# Reading an antibody interface on a rhodanese-like protein

The target is a rhodanese-like domain-containing protein from Gammaproteobacteria, or possibly one domain of it: MSKYVFYIILEKLNIRFKQSMIKKLLFFVLCAMATTACAEQTSPQKTSVQTVQANEQGIWIDVRTADEYNNGHLPQAVNITHTQIAEQISQIAPDKNQAIHLYCQSGRRAEIARNVLLEMRYDNVTNHGGYADVLKNQAK

The starting binder is an antibody Fv, made of a VH and a VL chain: VH: EVQLVESGGGLVQPGGSLRLSCAASGFTVSEYYMSWVRQAPGKGLEWVASIKPKYGDIDYADSVKGRFTISADTSKNTAYLQMNSLRAEDTAVYYCARYHLYLTGLELWGQGTLVTVSS VL: DIQMTQSPSSLSASVGDRVTITCRASQDVKIVLAWYQQKPGKAPKLLIYSYRNLQSGVPSRFSGSGSGTDFTLTISSLQPEDFATYYCQQAFSDSWTFGQGTKVEIK

The predicted pose of the binder on its target:
Amino acid sequence: MSKYVFYIILEKLNIRFKQSMIKKLLFFVLCAMATTACAEQTSPQKTSVQTVQANEQGIWIDVRTADEYNNGHLPQAVNITHTQIAEQISQIAPDKNQAIHLYCQSGRRAEIARNVLLEMRYDNVTNHGGYADVLKNQAK
Amino acid sequence: EVQLVESGGGLVQPGGSLRLSCAASGFTVSEYYMSWVRQAPGKGLEWVASIKPKYGDIDYADSVKGRFTISADTSKNTAYLQMNSLRAEDTAVYYCARYHLYLTGLELWGQGTLVTVSS
Amino acid sequence: DIQMTQSPSSLSASVGDRVTITCRASQDVKIVLAWYQQKPGKAPKLLIYSYRNLQSGVPSRFSGSGSGTDFTLTISSLQPEDFATYYCQQAFSDSWTFGQGTKVEIK
């Protein structure tokens, strides 16, 4: 187990884990989406933490444009464009070991976003490719 | 053997049309972001258009929007550039190139095909 | 569109010289900058990707550095086969742009 995982987790657990990192991440995500929340679609704020996918906890980020996102997106995904992700990621994933799941239309923008985050020393970032493929996997 | 071969260049009058082809071998075109890049005689490189055929993900340079259409035929493993309403400034060598997702760069290039737009 | 400006437009150098070429982006392109080499009558060839990484088969005398808007290609000891035109290119946005090119000529 790497020391940075231990260090990051202890700092966040210092918030007394009852407030859980997931709840704070969810809160930051909702705040960051306030303007795109024409997204009344944010109706899934209900304990959305339960929509985290089955095999690992993580933050899903749709790196497409706001228009693309508003036309259809994964319910648990927040929208941060690949051009803005460097500036906004720390507000929703302050821990550099947080699992981050990216998708876009075809994988290109998500790979750019992944490379940007890796350069910022996020060490658990996955590019899931295109929305259509990710949607099929979630629909099972 | 991985390669790209462009064809379809030639002489055309202003206002005319031409279709360029980029035949790929050694890999499946639909899985890659394929691009056209042009170079006017004695000038630098200018990106024209790109497509990832699997998703229909297409981008155009502003200089060609509305006049050029990029497409692909996966059964022929070939990308195309349909050029309409051609202008003298479209005169160039047109290269086909494959974008590499992880390199974020154009790592495979054809040898180019010359398009001349002149009366 | 993000404009890419290279300096100088051309230079003359001798074999063994250290050569530096700069590329400035009009907007922050993060790390998504590539360098290409083109010889007369040939297609461009990818040299450097993600501003600092050498493409497979590229000699170690080539290096890339920089940040966000300012990038540099360096050839530590120029060889005869390095006389060519060099282009930078951003692929950060959906509308890709190249620099105008830098021609490296024999002195």
């Amino acid at each position: 187990m790497s020391k940075y995982v231990f260090y990051i987790i202890l700092e966040k657990l210092n918030i007394r884990f009852k407030q859980s990192m997931i709840k704070k991440l969810l809160f930051f995500v909702l705040c960051a989406m306030a303007t795109t929340a024409c997204a009344e679609q944010t109706s899934p704020q209900k304990t959305s933490v339960q929509t985290v996918q089955a095999n690992e906890q993580g933050i899903w980020i749709d790196v497409r444009t706001a228009d693309e996102y508003n036309n259809g997106h994964l319910p648990q995904a927040v929208n941060i464009t690949h051009t803005q992700i460097a500036e906004q990621i720390s507000q929703i994933a302050p821990d550099k070991n947080q699992a981050i799941h990216l998708y876009c239309q075809s994988g290109r923008r998500a790979e750019i976003a992944r490379n940007v985050l890796l350069e910022m020393r996020y060490d658990n970032v996955t590019n899931h490719g295109g929305y259509a493929d990710v949607l099929k996997n979630q629909a099972k | 053997e991985v390669q790209l071969v462009e064809s379809g260049g030639g002489l055309v009058q202003p206002g005319g049309s031409l279709r360029l082809s980029c035949a790929a071998s050694g890999f499946t075109v639909s899985e890659y972001y394929m691009s056209w890049v042009r170079q006017a005689p004695g000038k630098g490189l200018e990106w024209v258009a790109s497509i990832k055929p699997k998703y229909g993900d297409i981008d155009y340079a502003d200089s060609v929007k509305g006049r050029f259409t990029i497409s692909a035929d996966t059964s022929k493993n070939t990308a195309y550039l349909q050029m309409n309403s051609l202008r003298a400034e479209d005169t160039a060598v047109y290269y086909c190139a494959r974008y590499h997702l992880y390199l974020t760069g154009l790592e495979l290039w054809g040898q180019g095909t010359l398009v001349t737009v002149s009366s | 569109d993000i404009q890419m400006t290279q300096s100088p437009s051309s230079l003359s150098a001798s074999v063994g010289d250290r050569v530096t070429i700069t590329c400035r982006a009009s907007q922050d392109v993060k790390i998504v900058l590539a360098w290409y080499q083109q010889k007369p009558g040939k297609a461009p060839k990818l040299l450097i990707y993600s501003y600092r990484n050498l493409q497979s088969g590229v000699p170690s005398r080539f290096s890339g550095s920089g940040s966000g808007t300012d990038f540099t290609l360096t050839i530590s000891s120029l060889q005869p086969e390095d006389f060519a035109t060099y282009y930078c290119q951003q692929a950060f946005s959906d509308s890709w742009t190249f620099g105008q090119g830098t021609k490296v000529e024999i002195k």

The site includes a helical stretch of the target bearing Arg108, Glu111, Ile112, Asn115 and Glu119, the adjoining loop at Gln105 and Ser106, and the nearby His82, Thr83, Glu87 and Asp133. Binder residues are marked VH or VL and numbered sequentially along each chain; all other residues are the target's.

Every structure here is a model, and every effect on binding is computed from the modelled interface, not measured. Each trial makes one swap in the current lead, which at first is the starting design.

## 1. VL valine 32 to tyrosine

VL Val32, in CDR-L1, only grazes Ile112. What happens with a much larger side chain here?

Result: The variant is a far poorer predicted binder. Tyrosine rests against Ile112 and hydrogen bonds to Asn115, but the pose shifts, and VL Lys30 loses its salt bridge to Glu87. The ring probably needs more room than the original arrangement allows.

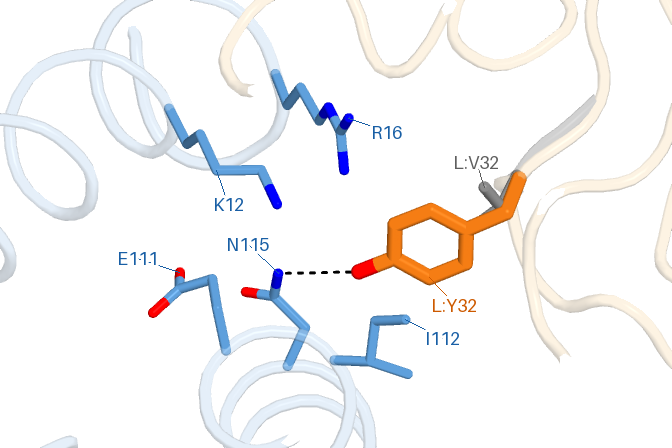
VL valine 32 (gray) to tyrosine (orange), with the old binder laid onto the new pose and target residues, including Ile112 and Asn115, in blue. Here and below, any dashes link polar atoms that lie close in one sampled model; some don't hold up in repeat predictions, and the text doesn't count them.

## 2. VH tyrosine 55 to leucine

In CDR-H2, VH Tyr55 lies against Ser106, Gly130 and Asp133, and hydrogen bonds to Asp133. How does leucine compare?

Result: This gives a poorer predicted binder. Only the Ser106 contact remains. The shorter, branched side chain seems to give up tyrosine's reach and gain nothing in return.

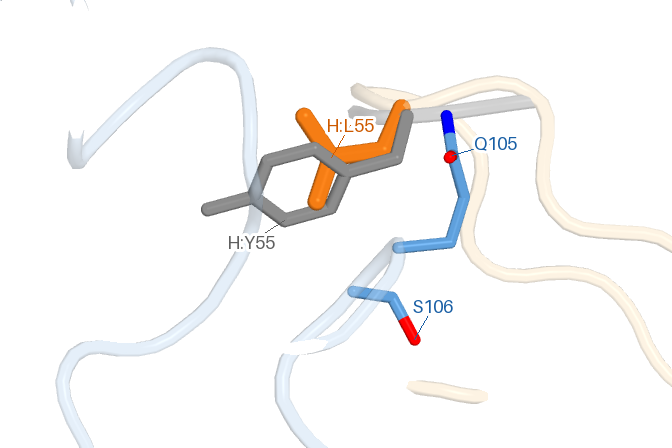
VH tyrosine 55 to leucine near Gln105 and Ser106, with the old binder laid onto the new pose.

## 3. VH tyrosine 102 to lysine

VH Tyr102, in CDR-H3, leans on Glu111. What does a positive charge do in its place?

Result: The lysine variant is a better predicted binder and becomes the current lead. It keeps the packing and adds a salt bridge to Glu111. That attraction apparently outweighs any repulsion from nearby Arg114.

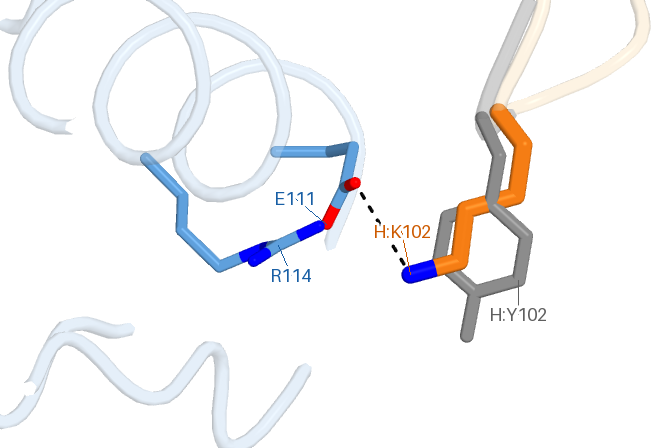
VH tyrosine 102 to lysine, with Glu111 and Arg114.

## 4. VH glycine 105 to alanine

VH Gly105, also in CDR-H3, has no lasting contact with the target. Does an added methyl group matter?

Result: It makes a better predicted binder, and the swap joins VH Lys102 in the current lead. Alanine makes no lasting contact either, and VH Tyr55 slips off Gly130, so the contacts do not explain the gain. Alanine allows fewer backbone conformations than glycine and may steady the loop.

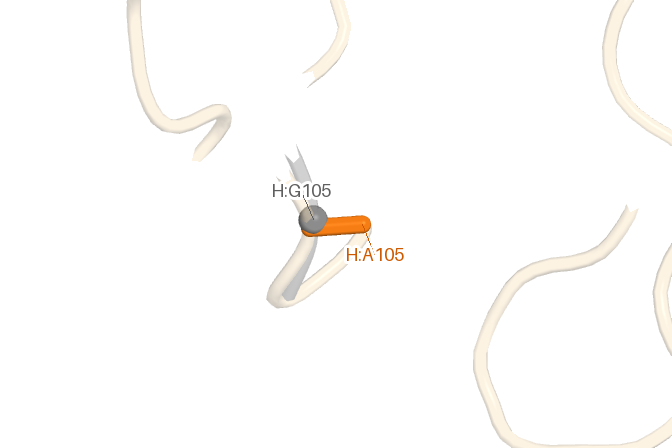
VH glycine 105 to alanine, with the old binder laid onto the new pose and no target residue close enough to draw.

## 5. VL phenylalanine 92 to leucine

VL Phe92, in CDR-L3, sits against Thr83 and Ile112, while its backbone hydrogen bonds to His82. What changes with leucine?

Result: The variant is an about equally good predicted binder, so the current lead stays. Leucine keeps the His82 bond and the Thr83 contact but loses Ile112. A smaller hydrophobic side chain appears sufficient.

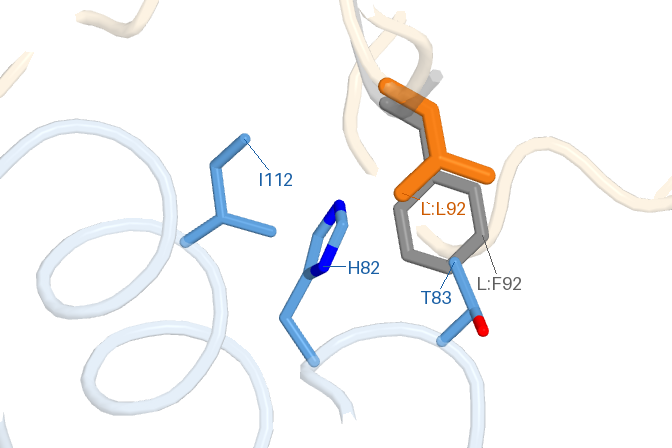
VL phenylalanine 92 to leucine, with His82, Thr83 and Ile112.

## 6. VL isoleucine 31 to aspartate

VL Ile31, in CDR-L1, rests on Asn115 and Glu119. How does an acid fare on this part of the helix?

Result: A poorer predicted binder emerges. Aspartate loses the packing and puts its negative charge near Glu119. VL Tyr51 also lets go of Glu119, and VL Lys30 of Glu87. Repulsion and lost packing probably both contribute.

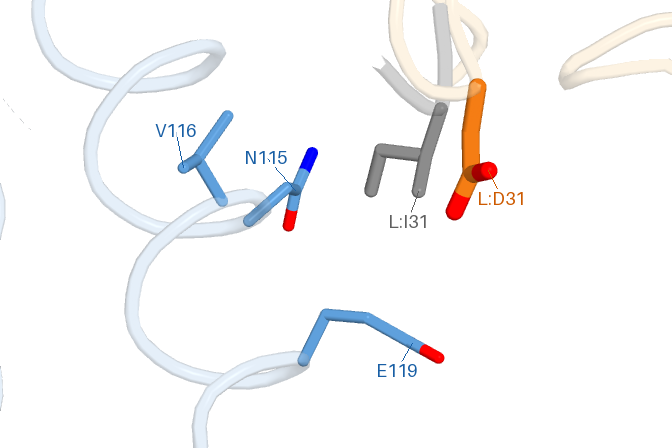
VL isoleucine 31 to aspartate, with Asn115, Val116 and Glu119.

## 7. VH tyrosine 99 to asparagine

VH Tyr99, in CDR-H3, lies against Arg108. What follows when a small amide replaces the ring?

Result: The design is a much poorer predicted binder. Asparagine makes no stable contact, and the pose moves. An aromatic ring offers a broad face to arginine's flat, charged end, and that support may help position the whole Fv.

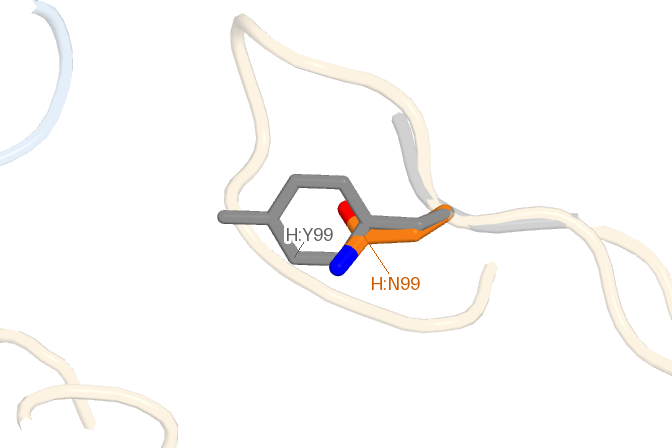
VH tyrosine 99 to asparagine, with the old binder laid onto the new pose and no target residue within drawing range.

## 8. VH leucine 101 to isoleucine

VH Leu101, in CDR-H3, touches Arg108 and Glu111. Does moving the side chain's branch point make a difference?

Result: This is neither a better nor a poorer predicted binder, and the current lead stands. Isoleucine keeps leucine's partners and also meets Gly107. Similar bulk seems to do a similar job.

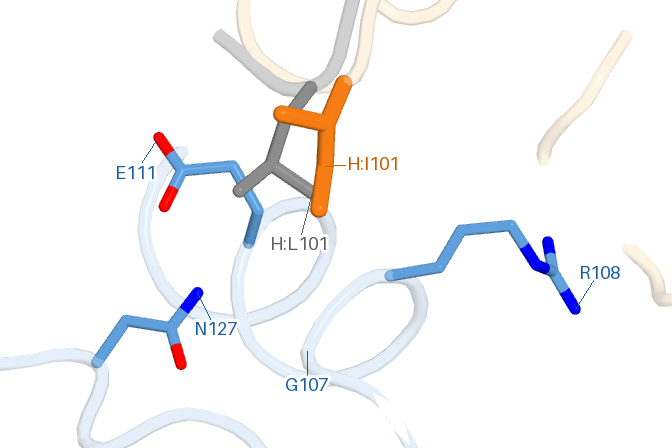
VH leucine 101 to isoleucine, with Gly107, Arg108, Glu111 and Asn127.

## 9. VH leucine 101 to glycine

The current lead still has VH Leu101 against Arg108 and Glu111. What happens with no side chain here?

Result: Glycine yields a poorer predicted binder. It merely brushes Glu111 and Asn115 and leaves Arg108. The position likely needs enough side chain to reach the helix, and glycine may also loosen the loop.

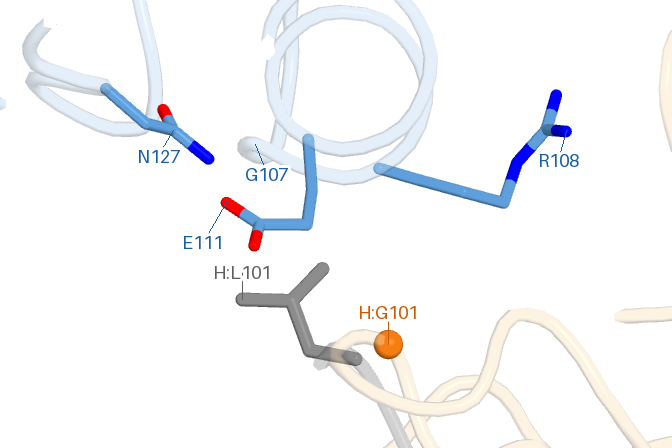
VH leucine 101 to glycine, with Gly107, Arg108, Glu111 and Asn127.

## 10. VL tryptophan 96 to glutamate

In the current lead, VL Trp96 of CDR-L3 makes only glancing contact with Arg108. What does a negative charge do here?

Result: The variant is a comparable predicted binder and is not kept. Glutamate forms no lasting contact, though the backbone of VL Ala91 picks up a hydrogen bond to Arg108. Opposite charges are evidently not guaranteed to pair; the geometry has to permit it.

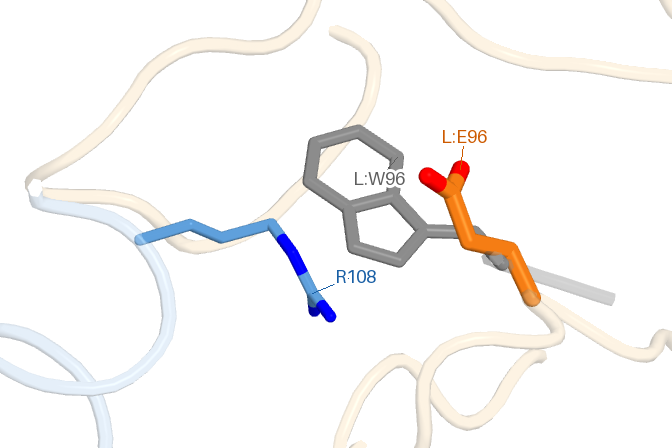
VL tryptophan 96 to glutamate, with Arg108.

## 11. VL phenylalanine 92 to histidine

VL Phe92 contacts Thr83 and Ile112, with its backbone bonded to His82. How does a polar ring compare?

Result: Histidine makes a far poorer predicted binder. Like leucine, it keeps His82 and Thr83 and loses Ile112, so its contacts do not account for the difference. Polarity may: partly burying histidine's nitrogens costs them favorable interactions with water.

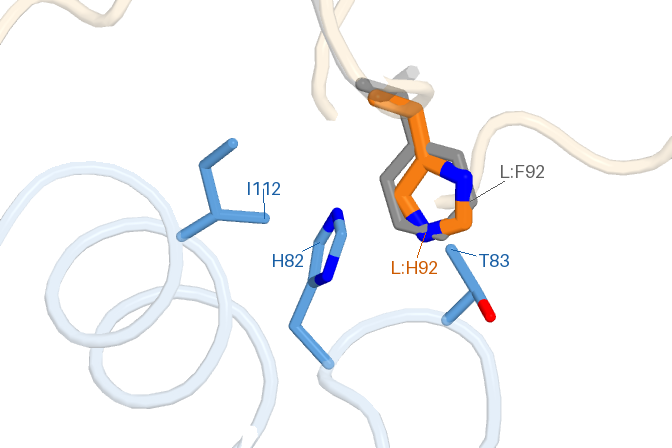
VL phenylalanine 92 to histidine, with His82, Thr83 and Ile112.

## 12. VL tyrosine 51 to serine

VL Tyr51, in CDR-L2, hydrogen bonds to Glu119. What happens with a hydroxyl on a much shorter side chain?

Result: As a predicted binder it is about level with the current lead, which stays. Serine does not reach the target, while VH Asp59 gains a salt bridge to Arg108. That may compensate, or the lost bond may matter little because VL Arg52 still pairs with Glu119.

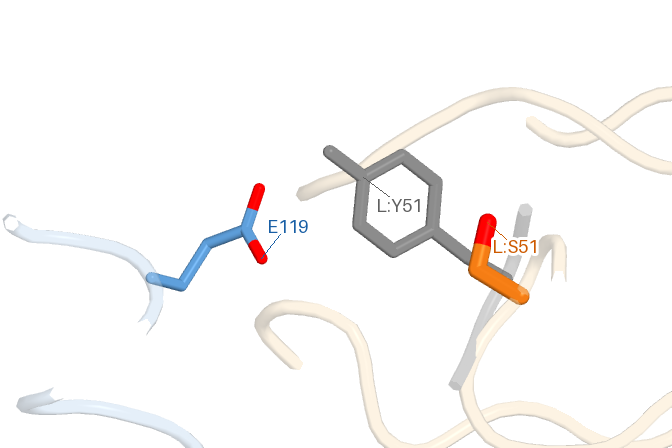
VL tyrosine 51 to serine, with Glu119.

## 13. VH tyrosine 99 to glutamine

VH Tyr99 still rests on Arg108. How does an amide longer than asparagine fare?

Result: This too is a far poorer predicted binder. Glutamine scarcely reaches Arg108, the pose shifts, and VH Lys102 loses its hold on Glu111. Together, the amide swaps suggest that the ring's bulk and flat surface matter.

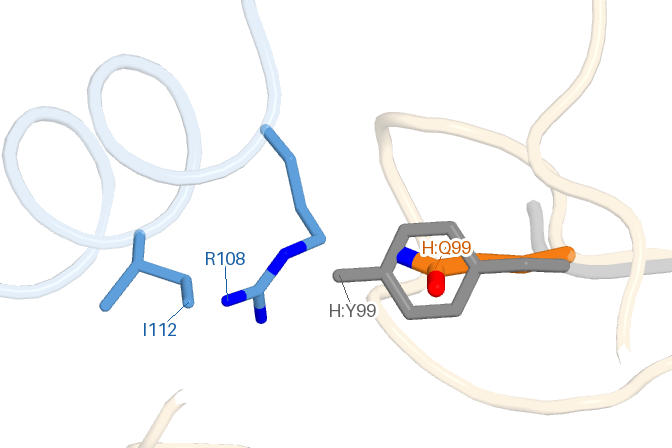
VH tyrosine 99 to glutamine, with Arg108 and Ile112.

## 14. VL aspartate 94 to tyrosine

VL Asp94, in CDR-L3, forms a salt bridge with Arg108. What comes of trading charge for an aromatic surface?

Result: The trade produces a poorer predicted binder. Tyrosine settles against Thr65, His82 and Arg109, and VH Asp59 pairs with Arg108. These gains apparently fail to replace a well-placed acid.

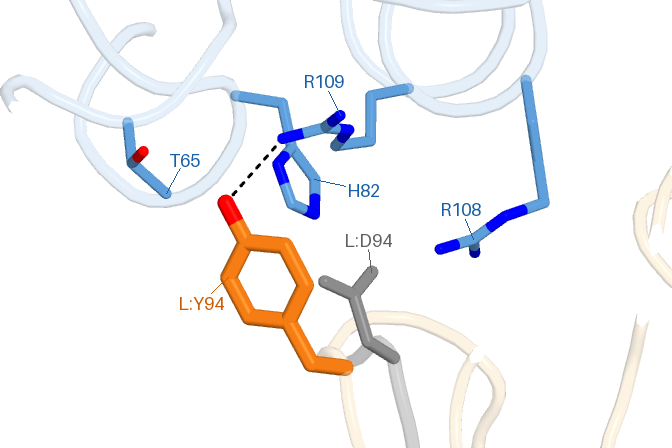
VL aspartate 94 to tyrosine, with Thr65, His82, Arg108 and Arg109.

## 15. VH tyrosine 55 to methionine

VH Tyr55 now touches Ser106 and hydrogen bonds to Asp133. What does a long, flexible side chain do here?

Result: The variant is a similar predicted binder, leaving the current lead in place. Methionine keeps Ser106, loses Asp133 and gains a backbone hydrogen bond to Gln105. The Asp133 bond thus looks replaceable. Methionine may adapt where leucine could not, although leucine was tried in an earlier lead.

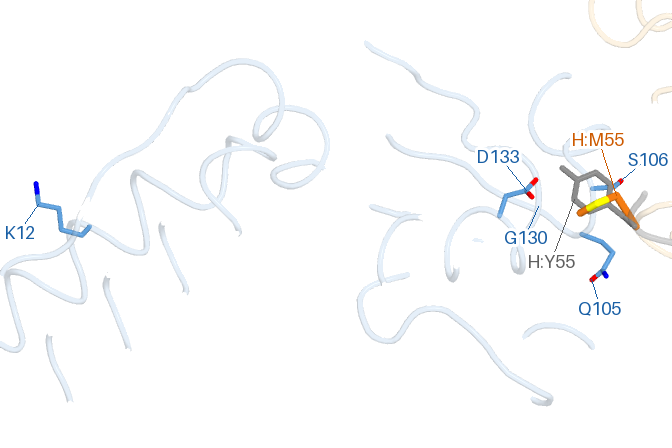
VH tyrosine 55 to methionine, with Gln105, Ser106, Gly130 and Asp133 among the target residues drawn.

## 16. VH lysine 52 to threonine

VH Lys52, in CDR-H2, hydrogen bonds to the backbone of Ser106. How does a short, neutral residue compare?

Result: The design is about as good a predicted binder as before, and the swap is not kept. Threonine only skims Ser106, but VH Tyr33 gains a hydrogen bond to that residue, perhaps covering the loss.

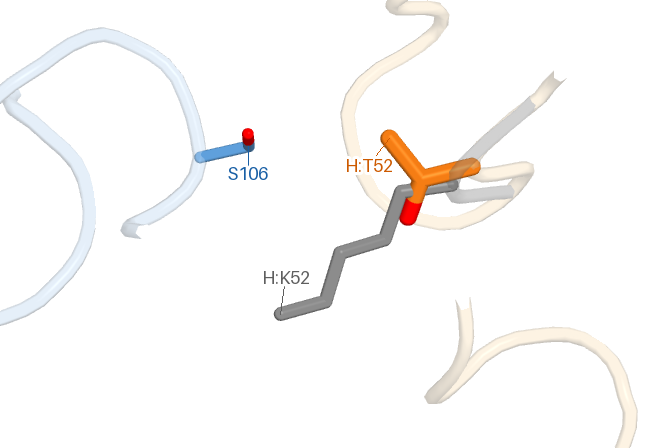
VH lysine 52 to threonine, with Ser106.

## 17. VH leucine 101 to glutamine

VH Leu101 sits against Arg108 and Glu111. What does a polar side chain of similar size do?

Result: Glutamine gives a better predicted binder and becomes the current lead. It keeps the packing and hydrogen bonds to the backbone of Arg108. The pose shifts, with VH Asp57 and VH Asp59 forming salt bridges to Arg108 and the backbone of VH Gly56 bonding to Gln105. Glutamine probably supplies the reach that glycine lacks, plus a bond that leucine and isoleucine cannot make. The rearranged neighbors may share in the gain.

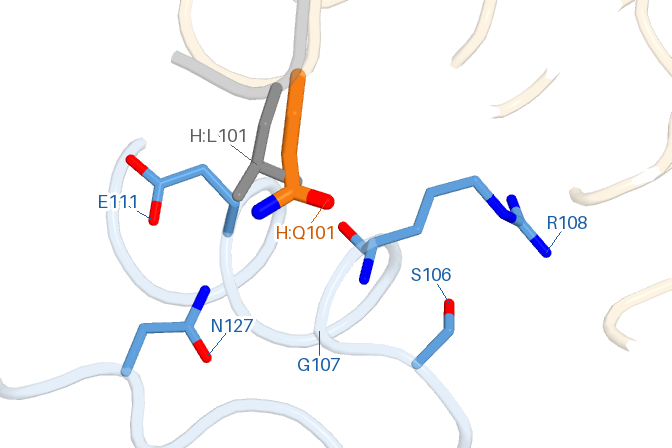
VH leucine 101 to glutamine, with Ser106, Gly107, Arg108, Glu111 and Asn127.

## The best design

The best design carries VH tyrosine 102 to lysine, VH glycine 105 to alanine and VH leucine 101 to glutamine, all in CDR-H3. It is a far better predicted binder than the start, and its interface is modelled with confidence.

Its sequence is: VH: EVQLVESGGGLVQPGGSLRLSCAASGFTVSEYYMSWVRQAPGKGLEWVASIKPKYGDIDYADSVKGRFTISADTSKNTAYLQMNSLRAEDTAVYYCARYHQKLTALELWGQGTLVTVSS VL: DIQMTQSPSSLSASVGDRVTITCRASQDVKIVLAWYQQKPGKAPKLLIYSYRNLQSGVPSRFSGSGSGTDFTLTISSLQPEDFATYYCQQAFSDSWTFGQGTKVEIK

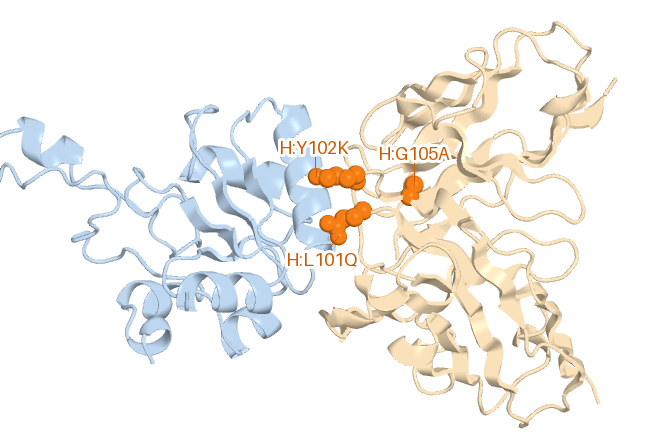
The whole final complex, with the target in pale blue, the binder in pale orange and the side chains that differ from the start as orange spheres.

## What this target wants

The predictions favor an interface built around Arg108, with a ring against it at VH 99, an acid at VL 94, and glutamine at VH 101 to pack on it and bond to its backbone. VH Asp57 and VH Asp59 add further negative charge in the final pose.

The target's glutamates appear to suit positive partners: VH Lys102 for Glu111 and, though never swapped themselves, VL Lys30 for Glu87 and VL Arg52 for Glu119. The models also favor a hydrophobic side chain at VL 92, isoleucine at VL 31, tyrosine or methionine at VH 55, and alanine over glycine at VH 105. VL 51, VL 96 and VH 52 each tolerate the one swap tried.

The predictions argue against amides at VH 99, histidine at VL 92, tyrosine at VL 32 or VL 94, glycine at VH 101, leucine at VH 55, and an acid at VL 31 beside Glu119.